Point mutations in a minibinder against thioredoxin

The target was thioredoxin from Erysipelotrichaceae.

Target sequence: MIKQVTSNEDFDDIINSNPSVLMEFYASWCPHCKAFYPVLEAASAKLNQEGIVVAQTEIDTFEDIANEYDIQSIPTLTFFKNGSLVAESAGERGEQDVFTFVQDARNEG

Starting binder sequence: QRRRRTAREEADVAIWLRRFERILLRILRLAAEVLASRDPEERRNDFRMFLYLARRLYRIAERGPDGEEREVVREVAERARRLEARLRRVVERQ

Here is the predicted structure of the unmutated complex.
Amino acid sequence: MIKQVTSNEDFDDIINSNPSVLMEFYASWCPHCKAFYPVLEAASAKLNQEGIVVAQTEIDTFEDIANEYDIQSIPTLTFFKNGSLVAESAGERGEQDVFTFVQDARNEG
Amino acid sequence: QRRRRTAREEADVAIWLRRFERILLRILRLAAEVLASRDPEERRNDFRMFLYLARRLYRIAERGPDGEEREVVREVAERARRLEARLRRVVERQ
């Protein structure tokens, strides 16, 4: 399951109330983001079983949040541990590469 | 009268200038793609990414440390605003 961020407060709640969050930054008009959605959705089921919340933030709607994390391309995956950004990776990728990113990010810190 | 900057103040200016420069280079590359593209949908999407980054460029220019660099950065941002207007006309002629 992919949670859709609905407000600035919702974003803060998601990253601060959950120990591990995989957050995608995307835009609804972006073809690479559209192609990536089914990949991320498939990955989210297994990640949820491992206690990882998977969420999305739309960069035009939440420009302030995207600016705070200096998002300069989309789609971009970010990983939050206990509310802190610990890893970021830009680009569309396959499901296994999503798992690899998450595994590496969980070991960062 | 201008006070001599501390090393920390100089580092802050340098960080701000580097951030501005990186975004400027990205938007110039996107502008070239908008102008070169022959696919209207691709052109519109490149322009949307340009707009997203340009708004950040303008915000960075408005919020920098006081000093002569701020005036130069604001002038460059104003030229970027004119480039935006030109690109918008190109995209809308489709």

All structures and outcomes here were computed predictions, and none was tested in an experiment.

1. Scored L53Y with R56M in the binder's second helix. Predicted verdict: a loss. In the parent sequence, L53 rested against target Q72, while R56 formed a salt bridge with target D70 and hydrogen bonds to N67 and the I71 backbone. The variant could not be placed reliably on the target. Methionine cannot replace those polar links, which may explain the loss, though the tyrosine could also have contributed.

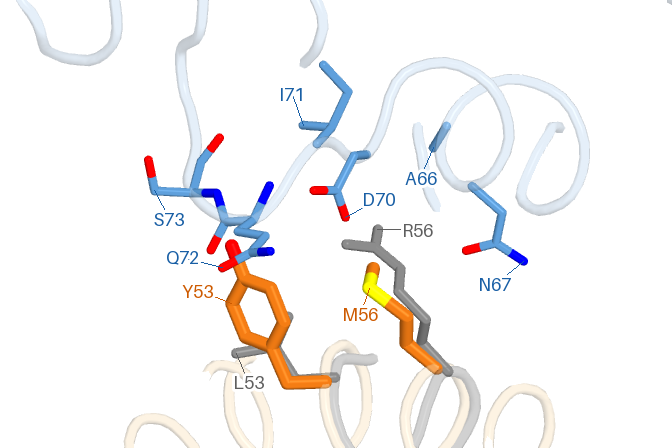
L53Y and R56M laid onto the parent's pose near target N67, D70, I71 and Q72, with old side chains gray, new ones orange and target residues blue. Here and below, any dashes link polar atoms that lie close in one sampled model; some don't hold up in repeat predictions, and the text doesn't count them.

2. With R59F, predicted binding weakened. Binder R59, farther along helix 2, had paired with target E63, and the variant gave no trustworthy bound structure. A likely reason is that phenylalanine offers an acidic neighbor neither charge nor a hydrogen bond.

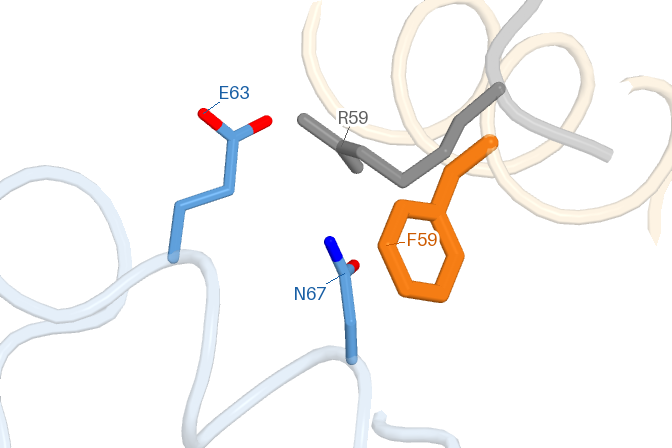
R59F beside target E63 and N67.

3. Our model estimated that R26K with L53F left binding about the same. In helix 1, R26 had hydrogen-bonded to target Q72 and packed against it, whereas lysine only grazed it. F53 leaned on Q72 as leucine had, so a ring seemed tolerable there. Binder N45 also lost contact with target P31. Neither mutation was kept.

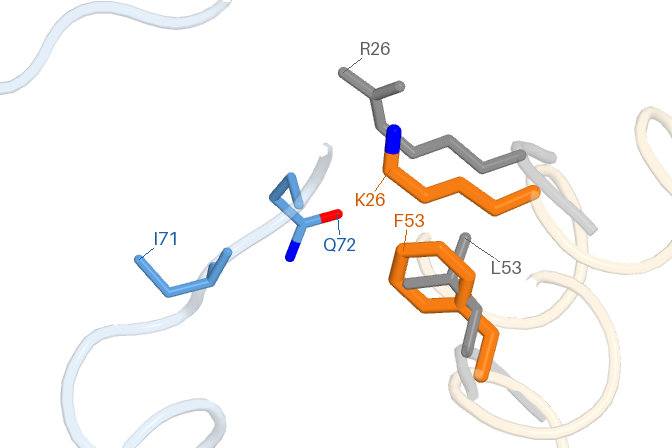
R26K and L53F near target I71 and Q72.

4. The way I read the prediction, L53S with R55Q was a large loss for binding. L53 had contacted target Q72, and R55 on the same helix had formed salt bridges with target D60 and E63. No dependable pose emerged. Serine offers little packing surface and glutamine has no charge, so either could have done the damage.

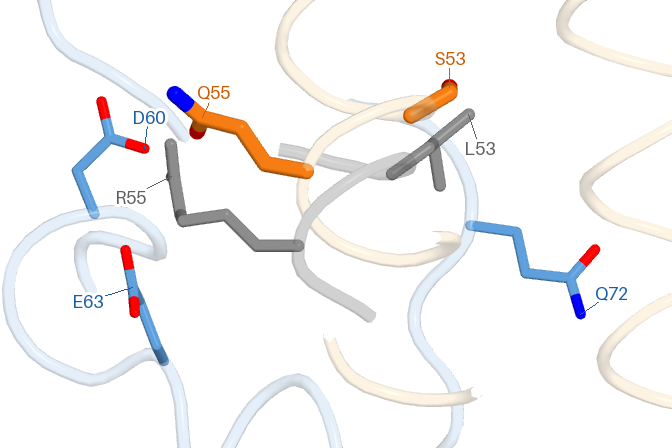
L53S and R55Q with target D60, E63 and Q72.

5. Scored R48K with Y52E, both in helix 2. Predicted verdict: a heavy loss. R48 had lain against target W29, while Y52 covered target I59 and A66 and hydrogen-bonded to the I71 backbone. The variant's placement was uncertain. I suspected the glutamate, which replaced a ring with a negative charge near an already acidic surface, but it was not tested alone.

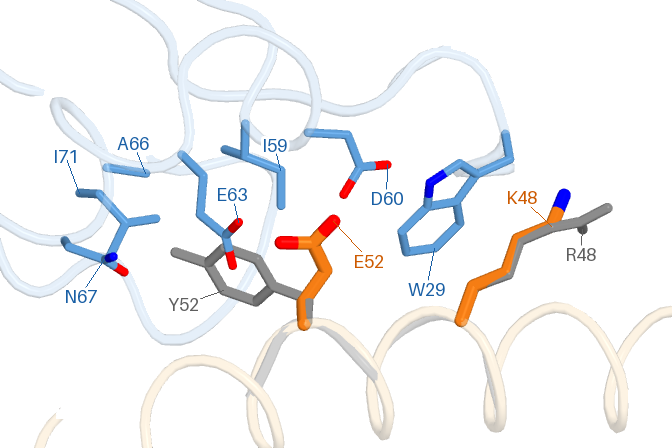
R48K and Y52E laid onto the parent's pose near target W29, I59, A66 and I71.

6. With R48Q and R55K, modelled binding fell. The two arginines had engaged target W29 and the D60/E63 pair, respectively, and their replacements could not be located with confidence. Lysine kept the charge at 55, so perhaps arginine's broad, flat tip mattered, whether for spanning two acids or for lying against tryptophan.

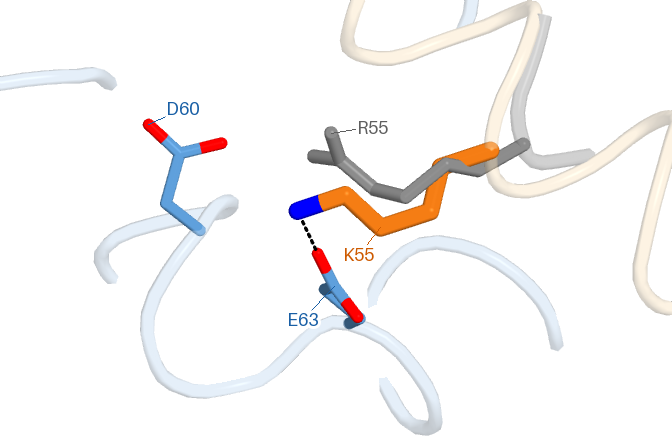
R55K beside target D60 and E63.

7. Our model estimated that R48L with R55Q sharply diminished binding. Again there was no reliable complex to inspect. Leucine could in principle still cover target W29, but glutamine cannot form salt bridges with D60 and E63. Both variants carrying R55Q had fared very badly, which suggested that the charge mattered, although each had a second mutation.

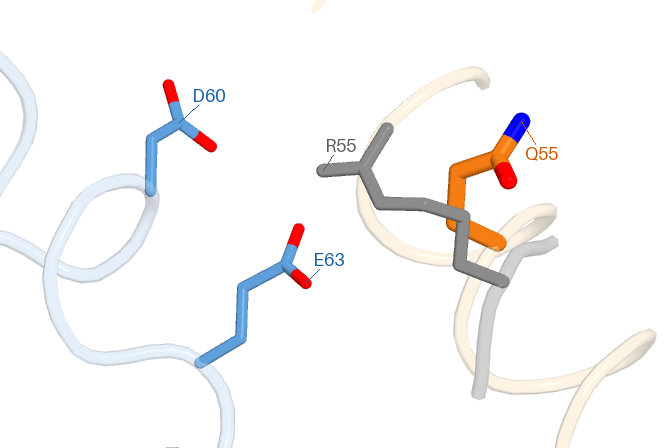
R55Q beside target D60 and E63.

8. As I saw it, N45F was a large predicted gain for binding. Near the start of helix 2, asparagine had touched target W29 and P31. Phenylalanine kept both and reached C30 and I74, while binder E41 settled against target P31. The ring probably covered this hydrophobic patch better than a small polar amide could. As the only mutation, N45F earned the credit, and it entered the parent sequence.

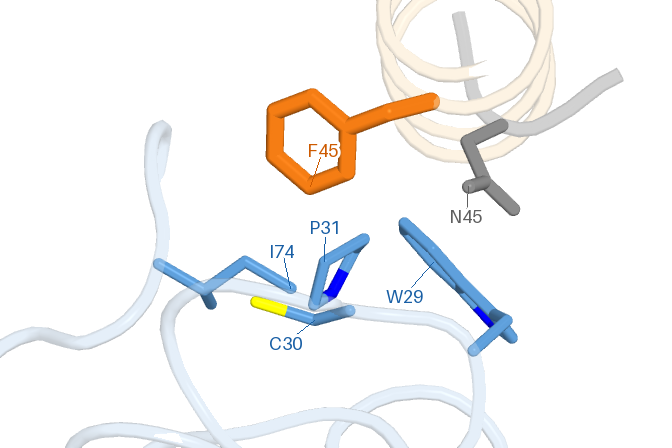
N45F among target W29, C30, P31 and I74.

9. Scored Y52H with R56E. Predicted verdict: a loss. H52 still contacted target I59 and added E63 packing and a D60 hydrogen bond, but gave up A66 and the I71 backbone. E56 held on to target N67 while losing the D70 salt bridge and its own bond to the I71 backbone. Putting an acid near D70 plausibly hurt, though the smaller ring may have shared the blame.

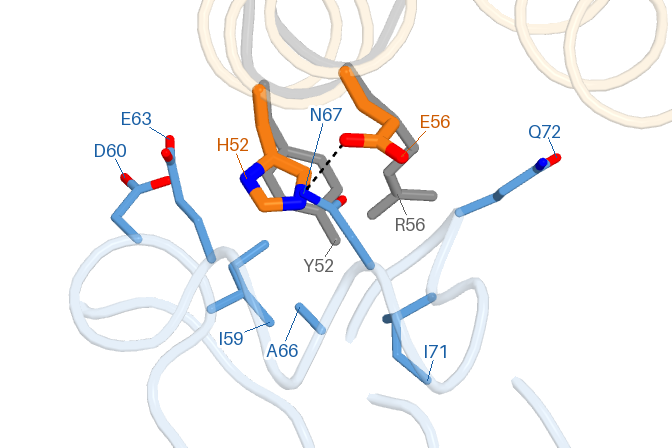
Y52H and R56E with target I59, D60, E63, N67 and I71.

10. With L51E and Y52W, predicted binding improved. Tryptophan retained target I59 and A66, added E63, and exchanged tyrosine's hydrogen bond to the I71 backbone for bonds to D60 and the I59 backbone. Binder M49 also picked up target S73. Position 51 had no lasting target contact before or after, so I leaned toward the broad, mostly nonpolar ring as the cause, without proof. Both mutations were carried forward.

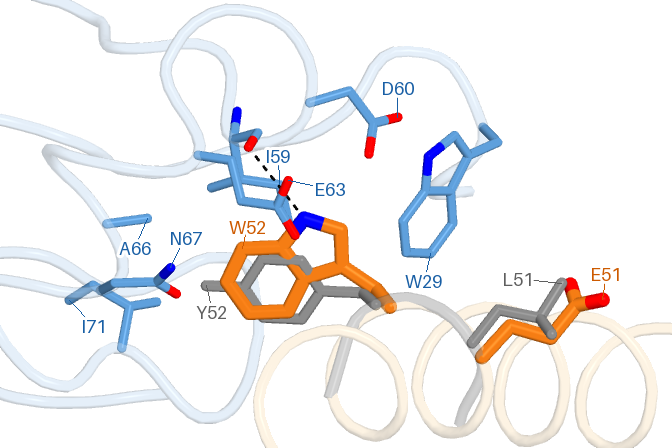
L51E and Y52W with target I59, D60, E63, A66 and I71.

11. Our model estimated that E41L with E42P greatly reduced binding. E41 had packed against target P31 and E42 had hydrogen-bonded to target H32, but neither replacement kept a steady contact. A salt bridge appeared between binder R59 and target E63 without making up the difference. Proline lacks a backbone NH, so it may also have disturbed the start of helix 2, just ahead of F45.

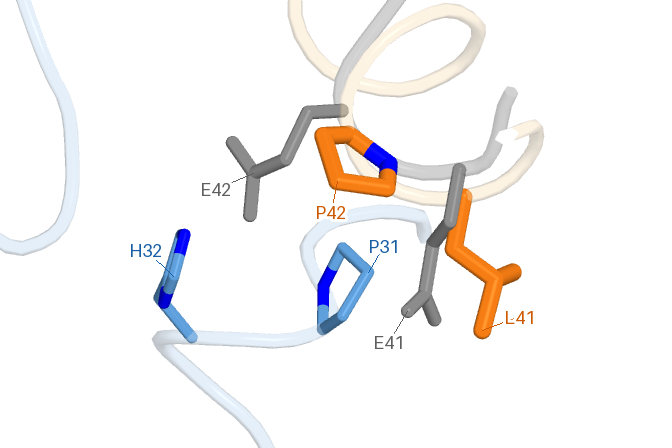
E41L and E42P near target P31 and H32.

12. To my eye, M49R with R56Q was a major loss in computed binding. Residue 49 left target S73 and I74 for W29, and Q56 merely brushed target E63 and N67, losing arginine's polar network. Binder F45 exchanged target I74 for H32, and binder W52 lost its I59 backbone bond and E63 packing. Binder R19 gained links to target D70 and the N67 backbone, apparently too little to offset the disruption along helix 2.

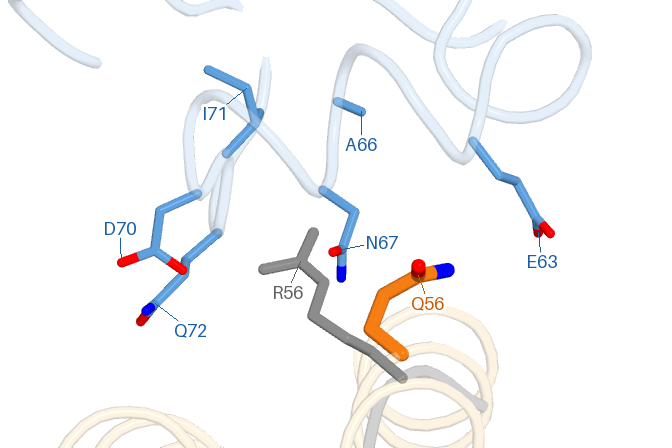
R56Q with target E63, N67, D70 and I71.

13. Scored I60V. Predicted verdict: neutral. Neither side chain at this helix 2 position made sustained contact with the target, so trimming one carbon presumably mattered little. Binder R19 gained a hydrogen bond to the target N67 backbone, but the parent sequence stayed as it was.

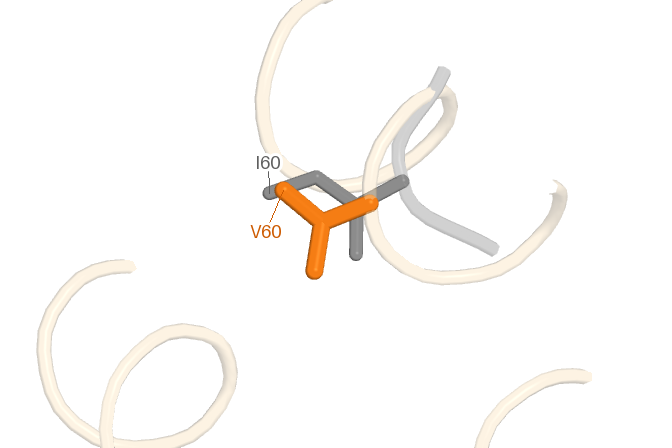
I60V on the binder, with no target residue close enough to draw.

14. With W16M and I23A in helix 1, modelled binding improved. Position 16 had no steady target contact in either form. I23 had skimmed target D70 and Q72, and alanine skimmed only Q72. The new contacts came from neighbors: binder R19 hydrogen-bonded to the target E68 backbone, and binder R22 packed against Q72. Smaller side chains may have let helix 1 settle differently, though the mutated residues' own contacts did not explain the gain. Both joined the parent sequence.

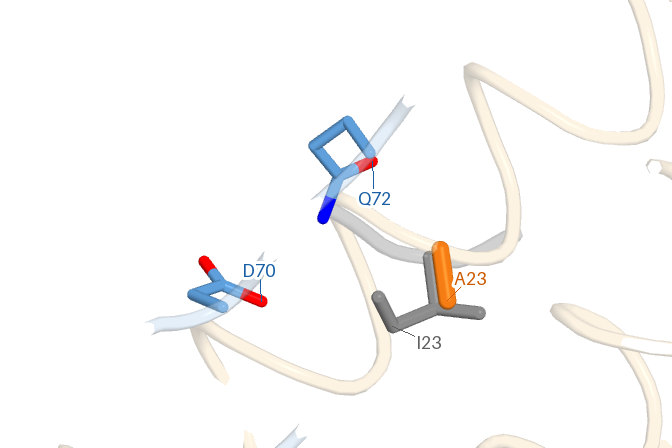
I23A near target D70 and Q72.

15. Our model estimated that R48E with W52H diminished binding. E48 still lay against target W29. H52 kept I59 packing and the D60 hydrogen bond on the target, but lost E63, A66 and the I59 backbone bond. Binder R56 traded its bond to target N67 for one to the A66 backbone. Reduced ring coverage and extra negative charge facing an acidic target were both plausible causes.

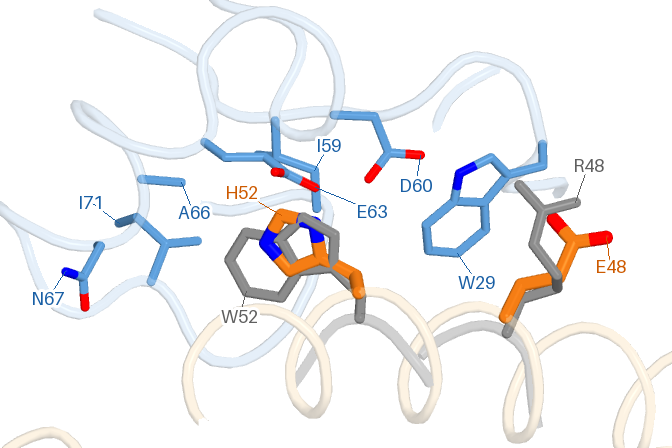
R48E and W52H with target W29, I59, D60, E63 and A66.

16. The way I saw it, E41I with W52F was a non-event for predicted binding. I41 made only glancing contact with target P31, and F52 packed against target I59 and E63 without tryptophan's hydrogen bonds or A66 contact. Those bonds may have mattered less than a hydrophobic ring, or new contacts from binder E42 to target H32 and binder R59 to target E63 may have compensated. The variant was not kept.

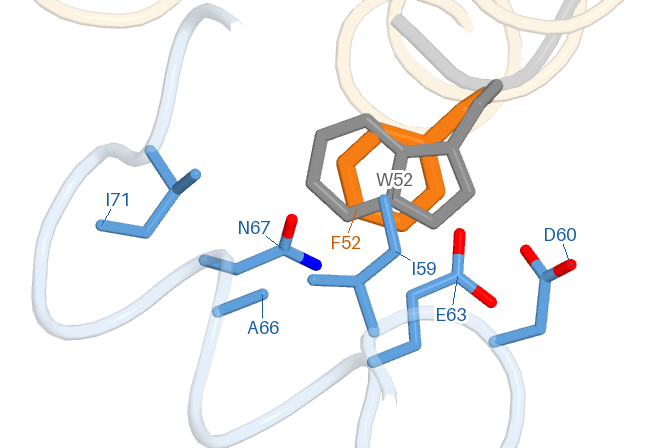
W52F near target I59, D60, E63 and A66.

17. Scored R22H. Predicted verdict: little change. This helix 1 arginine had formed a salt bridge with target D70 and touched Q72, whereas histidine simply hydrogen-bonded to D70. A polar partner seemed sufficient, perhaps because binder R56 already paired with that acid. The parent sequence retained R22.

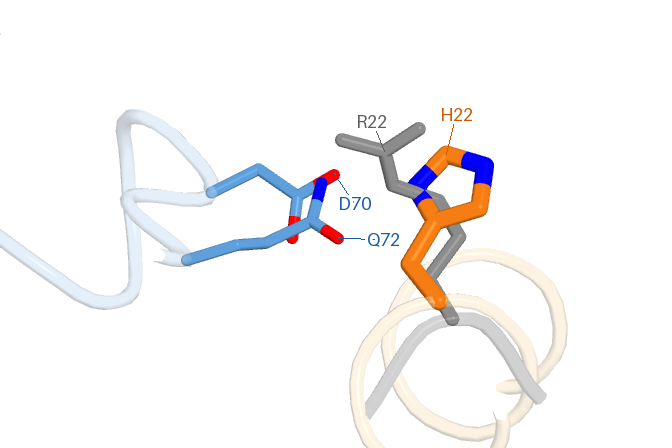
R22H beside target D70 and Q72.

18. With M49F and R56Q, computed binding weakened. F49 kept target S73 and I74 and added W29, I59 and Q72. Q56 hydrogen-bonded to target E63 and N67 but lost D70 and the I71 backbone, while binder R19 shifted from target E68 to N67 and D70. Every replacement of R56 had accompanied a loss, so I suspected that it outweighed the wider packing, though M49F was never tried alone.

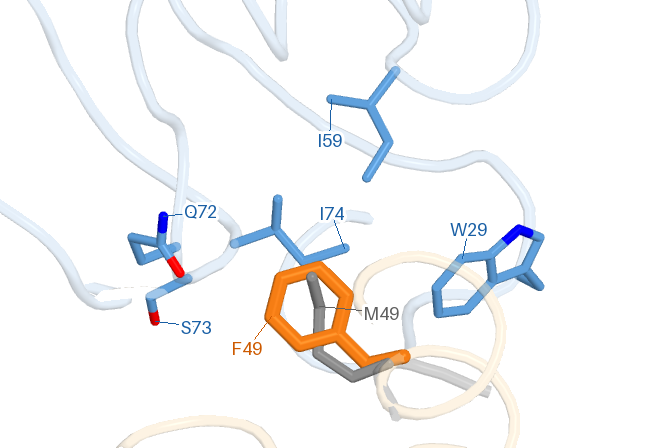
M49F among target W29, I59, Q72, S73 and I74.

19. Our model estimated that F20W made no real difference to binding. Neither ring at this helix 1 position consistently reached the target, which probably explained the result. Binder W52 gained contact with target I71 without evident benefit, and the mutation was not carried forward.

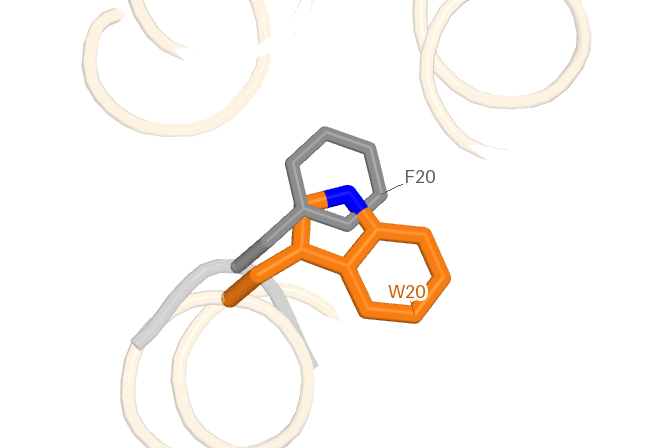
F20W on the binder, with no target residue close enough to draw.

The best design was variant 14, carrying W16M, I23A, N45F, L51E and Y52W. It was predicted to bind far better than the starting sequence, and its interface was modelled with confidence.

Final binder sequence: QRRRRTAREEADVAIMLRRFERALLRILRLAAEVLASRDPEERRFDFRMFEWLARRLYRIAERGPDGEEREVVREVAERARRLEARLRRVVERQ

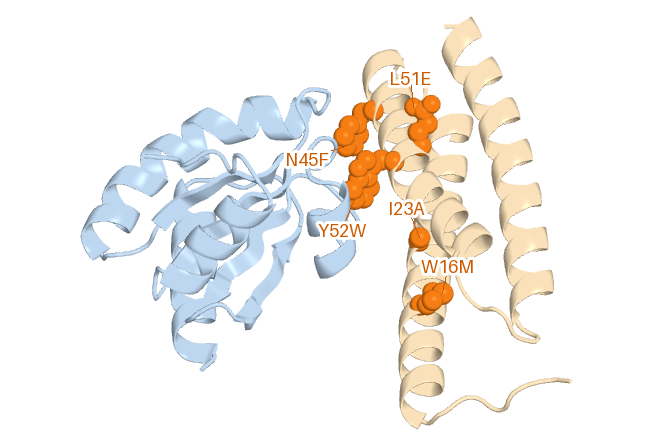
The final complex, with the target pale blue, the binder pale orange and the side chains that differ from the start as orange spheres.

Overall, the predictions favored an interface carried by binder helix 2, with two aromatic anchors. The clearest was phenylalanine at 45, over target W29, C30, P31 and I74. The other was a largely hydrophobic ring at 52, against target I59 and E63, where tryptophan was retained and phenylalanine appeared tolerable. Supporting contacts came from binder E41 on target P31, R48 on target W29, M49 on target S73 and I74, and leucine or phenylalanine at 53 on target Q72.

They also favored arginines facing the target's acids: binder R55 for D60 and E63, and binder R56 for D70, along with N67 and the I71 backbone. Helix 1 assisted through R19, R22 and R26, tolerated the polar swaps tried at 22 and 26, and did better with smaller residues at 16 and 23 together.

The changes to avoid were replacing binder R48, R55 or R56, putting histidine or glutamate at 52, and combining leucine at 41 with proline at 42. These warnings came from paired mutations, so blame for any single residue remained an inference. Phenylalanine at 59 was disfavored on its own in the starting sequence, even though R59 made no steady contact in the final predicted interface.